Recognition of human NEDD8 by an antibody Fv

An alanine, at a position where ubiquitin carries arginine, distinguishes this site on the human ubiquitin-like protein NEDD8. It sits where a hydrophobic patch on the β-sheet gives way to the C-terminal tail. All structures and binding effects described here were predicted by computation, and none was measured in a laboratory.

Target sequence: MLIKVKTLTGKEIEIDIEPTDKVERIKERVEEKEGIPPQQQRLIYSGKQMNDEKTAADYKILGGSVLHLVLALRGG

Starting Fv: VH: EVQLVQSGAEVKKPGSSVKVSCKASGYTFDRHFVHWVRQAPGQGLEWIGEILPHFGLTKYNQKFKDRATLTVDKSTSTAYMELSSLRSEDTAVYYCARIEVSLLPPVLGVWGQGTLVTVSS VL: DIQMTQSPSSVSASVGDRVTITCKASQSISSYLAWYQQKPGKSPKLLIYKANNLASGVPSRFSDSGSGTDFTLTISSLQPEDFATYFCQQHYDSPPTFGGGTKVEIK

Binder residues are marked HC (heavy chain) or LC (light chain) and numbered sequentially along each chain; unmarked residues belong to NEDD8. In the starting model, CDR-H2 covered the patch formed by L8, I44, H68 and V70, while both chains held the tail, L73 to G76. Each step was made on the current lead, initially this Fv.

Step 1. HC P106R replaced a CDR-H3 proline that rested against Q40. It was predicted to weaken binding greatly and was dropped. The variant could not be placed reliably on the target. A long, charged side chain may have been hard to accommodate at this point in the loop.

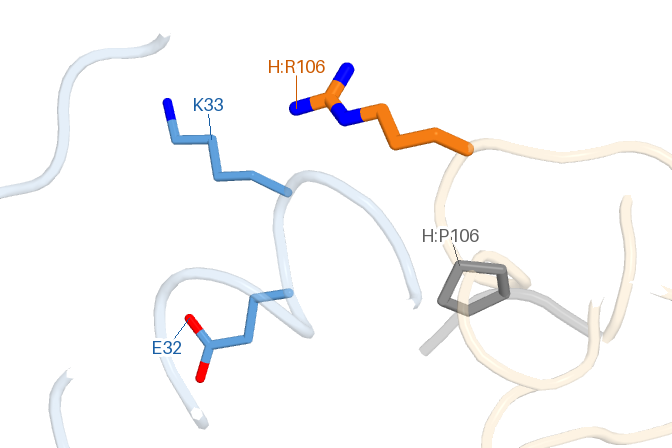
HC P106R near target E32 and K33, with the old binder laid onto the new pose, the old side chain gray, the new one orange and target residues blue. In every panel, a dashed line is a polar contact in that particular model; a bond that most other predictions lack is treated as absent in the text.

Step 2. HC K59Y changed a CDR-H2 lysine that lay against G76 and hydrogen-bonded to its backbone. A large predicted loss ruled it out. No dependable pose emerged, but a flexible, positive side chain plausibly suited the carboxyl end of NEDD8 better than a rigid ring.

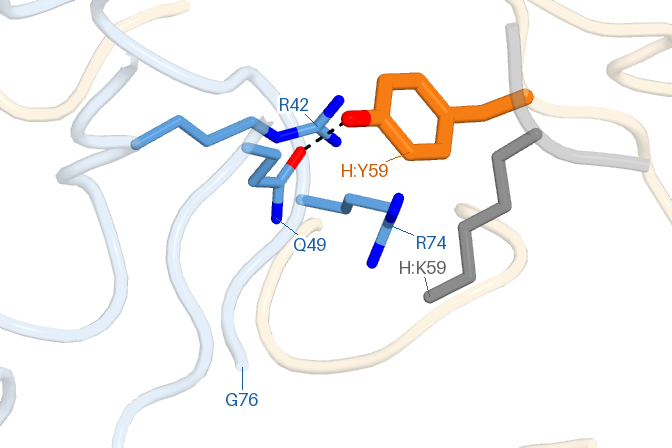
HC K59Y with target R42, Q49, R74 and G76.

Step 3. HC F33M/E50N altered a CDR-H1 ring touching R42, V70 and A72, and a CDR-H2 glutamate salt-bridged to R42. Predicted binding was about the same, and the current lead stayed. The Fv, however, adopted a different pose, with HC M33 against E31 and E32 and HC N50 grazing E32. The tie therefore said little about the original site.

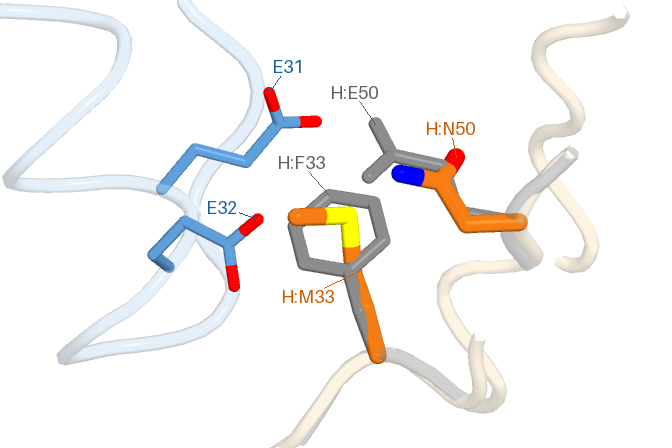
HC F33M/E50N with target E31 and E32, the old binder laid onto the new pose.

Step 4. HC F55A/LC Y32G removed two aromatic rings, one in CDR-H2 covering I44 and H68, the other in CDR-L1 against R74. The pair was expected to hurt badly and was discarded. The resulting pose was uncertain. Lost packing at the patch or tail was a likely cause, though neither mutation was tested alone.

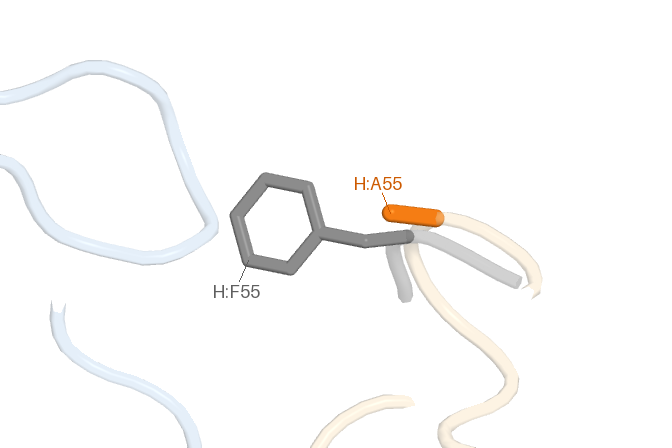
HC F55A, with the old binder superimposed on the new pose.

Step 5. LC H91L put an aliphatic side chain in place of a CDR-L3 histidine that contacted L73. It was expected to reduce affinity sharply and was not kept. With no trustworthy pose, the cause remained open, but a nonpolar neighbour was evidently not enough to make leucine a good fit.

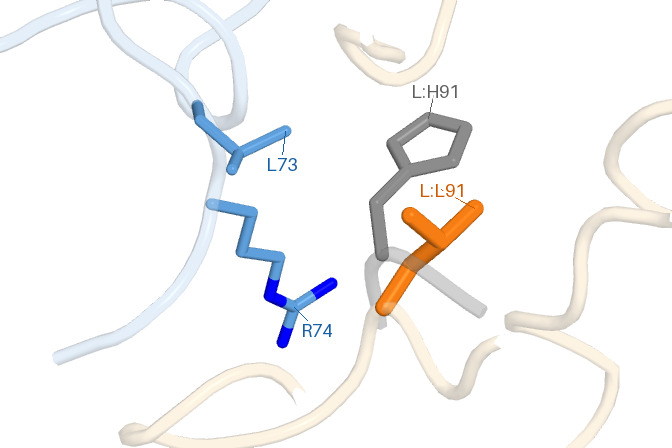
LC H91L with target L73 and R74.

Step 6. HC V107T introduced a hydroxyl at a CDR-H3 position that only brushed L73. Predicted binding hardly moved, and valine stayed. Threonine, similar in shape, brushed L73 too. Contacts of HC L57 with G47 and LC S94 with G75 disappeared at no apparent cost.

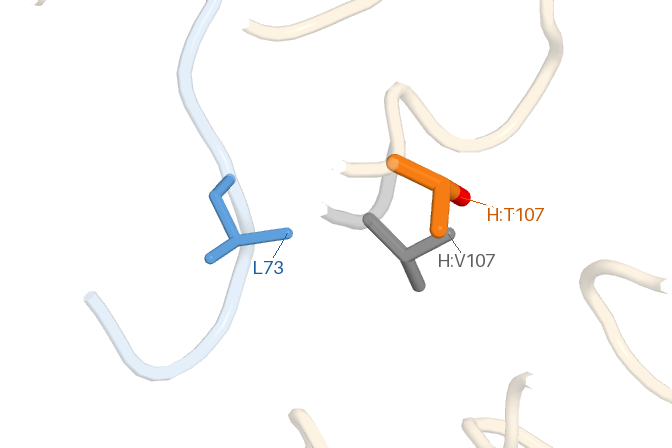
HC V107T beside target L73.

Step 7. LC H91W gave the histidine's place against L73 to a larger ring. The predicted loss was large, and the mutation was rejected. No reliable pose was found. Since leucine had also fared poorly, the position probably depended on histidine's compact shape or its polarity.

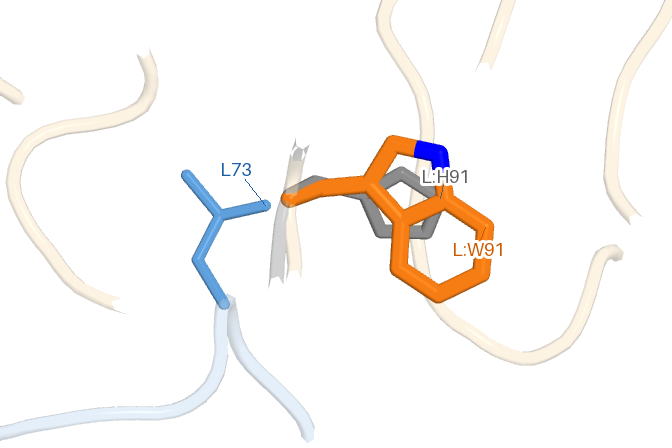
LC H91W with target L73, the old binder laid onto the new pose.

Step 8. HC L52M lengthened a CDR-H2 side chain resting on V70. It was predicted to be neutral and was not adopted. Methionine still met V70, while CDR-H3 gained contacts with L71 and A72. HC E50 lost its salt bridge and HC L57 left I44 and G47, so gains and losses may have cancelled.

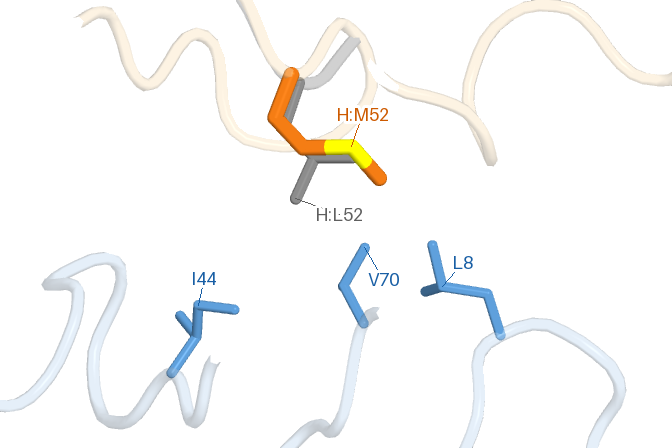
HC L52M with target L8, I44 and V70.

Step 9. HC R31N/LC D93S removed two charges: a CDR-H1 arginine lying on L8 and T9, and a CDR-L3 aspartate grazing G75. The pair was predicted to strengthen binding and became the current lead. HC N31 touched only L8, LC S93 still grazed G75, and LC P96 left G76. These contacts did not explain the gain, though a neutral residue may have been easier to bury beside L8.

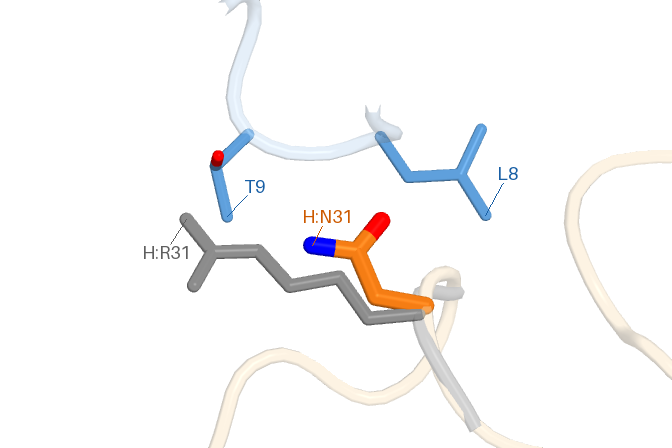
HC R31N with target L8 and T9.

Step 10. HC S102I/P106G changed two CDR-H3 residues, a serine without a persistent contact and the proline on Q40. It was expected to enhance affinity, and both mutations were carried forward. In a shifted pose, HC I102 met T9 and HC G106 skimmed L73. HC L103 reached T9 and L71, and HC F55 reached V70, while HC F33 left R42 and A72 and HC H35 left L73. Glycine, unlike the bulky arginine of step 1, may have let the loop resettle as isoleucine added nonpolar surface, but their contributions were not separated.

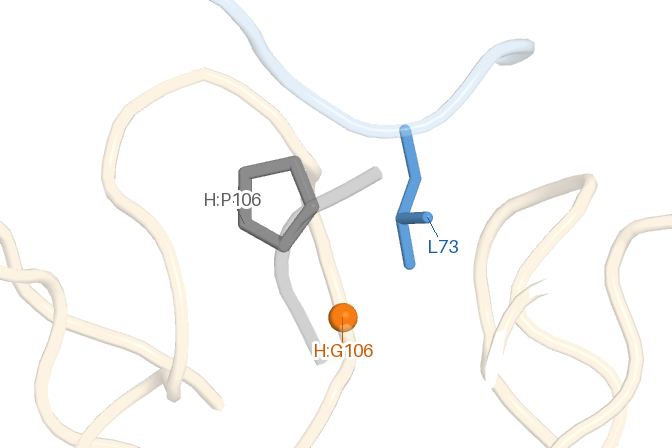
HC P106G with target L73, the old binder laid onto the new pose.

Step 11. HC K59S/P105M replaced the lysine, which now touched G76 and hydrogen-bonded to the G75 backbone, and a CDR-H3 proline lying along L71, A72 and L73. A large predicted loss left the current lead in place. HC S59 hydrogen-bonded to R42 instead of the tail. HC M105 kept the proline's partners, but HC H54 left L8 and HC L103 left T9. Losing lysine would fit step 2 as a cause, although a loosened CDR-H3 could also have been responsible.

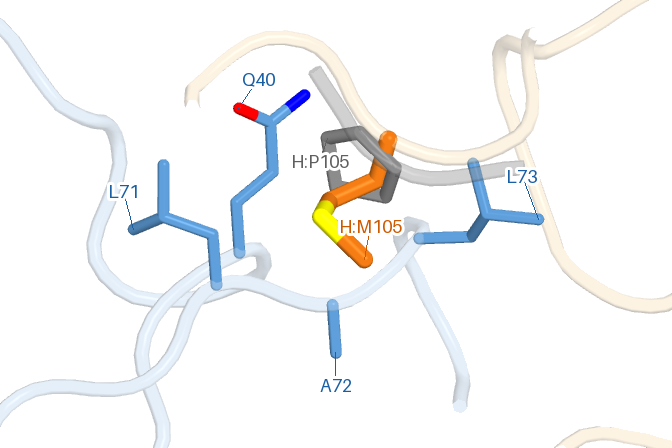
HC P105M with target Q40, L71, A72 and L73.

Step 12. HC H32Y enlarged a CDR-H1 residue that made no lasting contact with NEDD8. It was expected to help slightly and joined the current lead. Tyrosine made no lasting contact either, so any benefit was presumably indirect, perhaps through support of the loop.

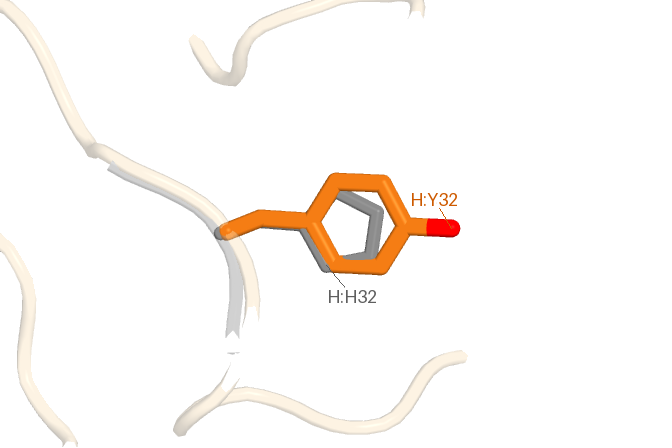
HC H32Y in close-up.

Step 13. HC L104R put a charge at a CDR-H3 position that did not engage the target. Predicted affinity was essentially unchanged, and leucine remained. Arginine also found no steady partner, suggesting that it faced solvent. Elsewhere, HC L57 picked up R42.

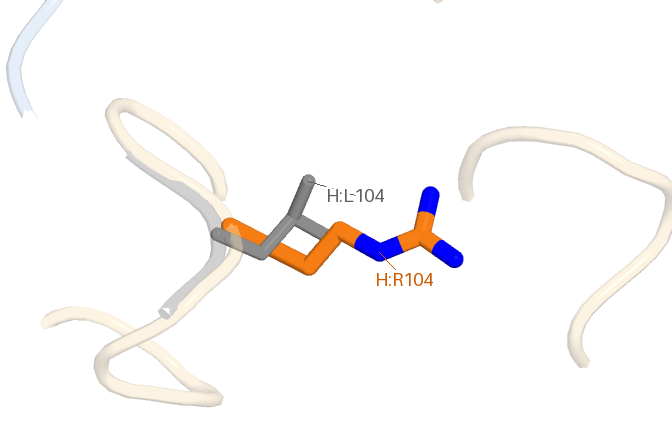
HC L104R in close-up.

Step 14. HC I102P/LC S93D replaced the isoleucine on T9 and restored aspartate where serine now lay against R74. The combination was predicted to weaken binding and was set aside. HC P102 still touched T9, but HC L103 traded T9 for T7, and LC D93 only grazed L73 and R74. HC K59 left G76 and approached the like-charged R42. Proline may have constrained the loop unfavorably, though this step alone could not assign the cause.

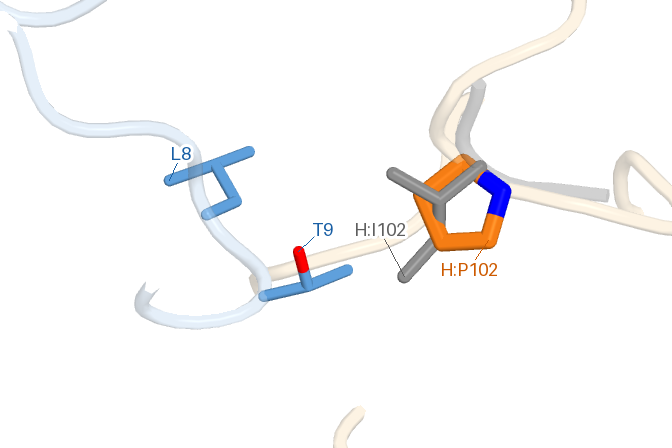
HC I102P with target L8 and T9.

Step 15. HC L104Y substituted a ring for the unengaged CDR-H3 leucine. No appreciable change was predicted, and the current lead stood. Tyrosine made no stable contact, although HC H54 and HC L103 lost packing and HC L57 gained R42. Tolerance of both arginine and tyrosine suggested that this side chain mattered little.

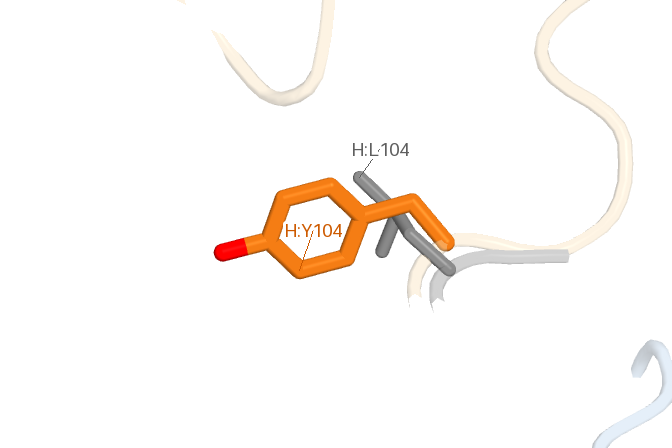
HC L104Y in close-up.

Step 16. HC V101S made a CDR-H3 residue with no regular target contact smaller and more polar. The result was a predicted gain, and the variant became the current lead. Serine did not engage NEDD8 itself, but neighbouring HC I102 reached L8 as HC L103 left L71. The mutation probably acted by adjusting how the loop presented its hydrophobic residues.

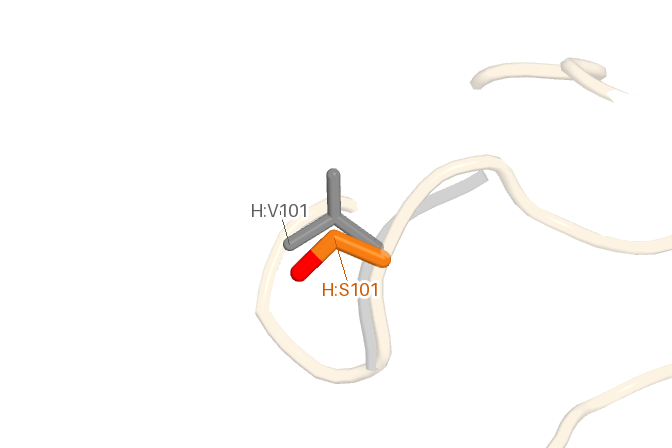
HC V101S in close-up.

Step 17. HC F55L exchanged the CDR-H2 ring spanning I44, H68 and V70 for a smaller, branched side chain. It was expected to reduce affinity greatly and was dropped. Leucine reached only I44, HC L57 slipped off that residue, and HC K59 left G76. A regained HC E50 salt bridge to R42 and an HC K59 hydrogen bond to G75 did not compensate. Broad coverage by the ring seemed to matter, consistent with step 4.

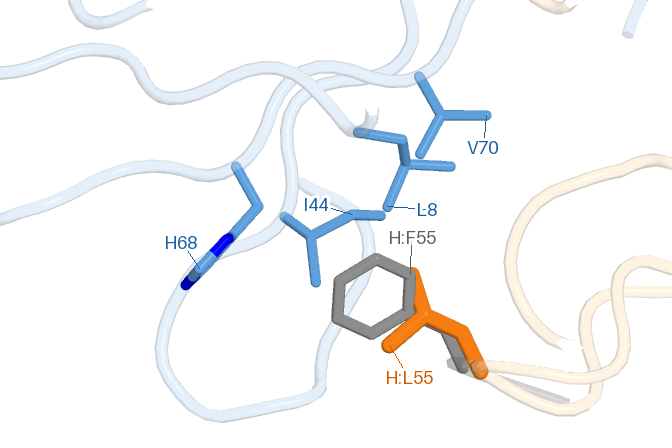
HC F55L with target L8, I44, H68 and V70.

Step 18. LC S93D, on its own, returned the serine against R74 to aspartate. Predicted binding stayed level, and serine was retained. Aspartate made only glancing contact with L73 and R74, forming no salt bridge. Although the backgrounds differed, this pointed to HC R31N as the likelier source of the gain in step 9, and to HC I102P for the loss in step 14.

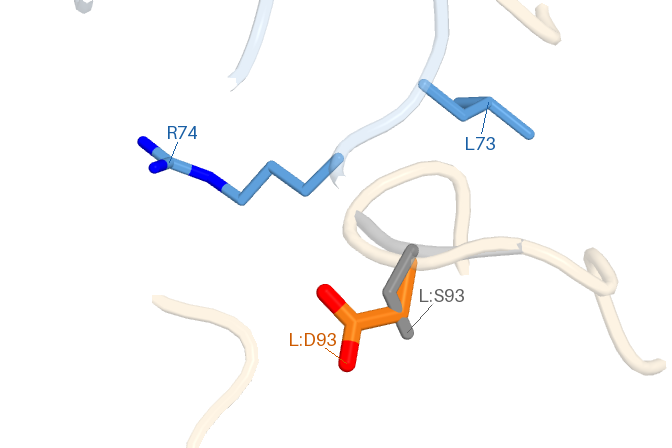
LC S93D with target L73 and R74.

The best design arose in step 16 and carried HC R31N/H32Y/V101S/S102I/P106G with LC D93S. It was predicted to bind far better than the starting Fv, and its interface was modelled with confidence.

Final Fv: VH: EVQLVQSGAEVKKPGSSVKVSCKASGYTFDNYFVHWVRQAPGQGLEWIGEILPHFGLTKYNQKFKDRATLTVDKSTSTAYMELSSLRSEDTAVYYCARIESILLPGVLGVWGQGTLVTVSS VL: DIQMTQSPSSVSASVGDRVTITCKASQSISSYLAWYQQKPGKSPKLLIYKANNLASGVPSRFSDSGSGTDFTLTISSLQPEDFATYFCQQHYSSPPTFGGGTKVEIK

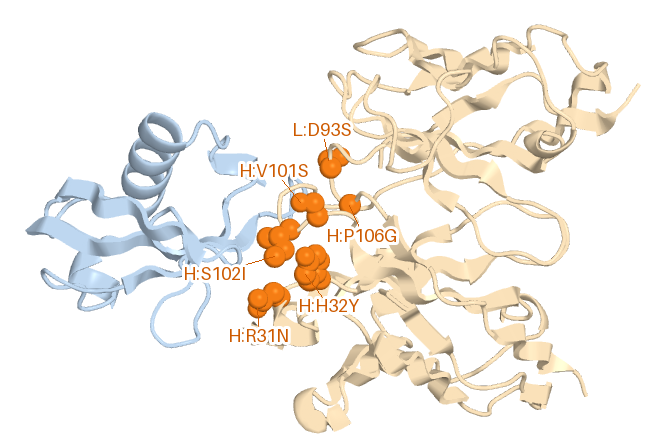
The final complex, with NEDD8 pale blue, the Fv pale orange and side chains that differ from the start as orange spheres.

Overall, the predictions favored broad nonpolar coverage of the NEDD8 patch. An aromatic ring at HC F55 spanned I44, H68 and V70, flanked by HC L52 and HC L57. Around L8 and T9, the preferred designs combined neutral HC N31 with aliphatic HC I102 and HC L103, presented by a loop with small residues at HC positions 101 and 106. Along the tail, HC P105 covered L71 to L73, LC Y92 and LC S94 formed backbone hydrogen bonds with R74, and the lysine HC K59 met G76.

The predictions argued against shrinking HC F55, replacing HC K59, or placing arginine at HC 106 or, probably, proline at HC 102. Histidine was preferred to leucine or tryptophan at LC 91, even though it was not among the final contacts. HC 104 and LC 93 tolerated the alternatives tried and appeared to offer room for variation.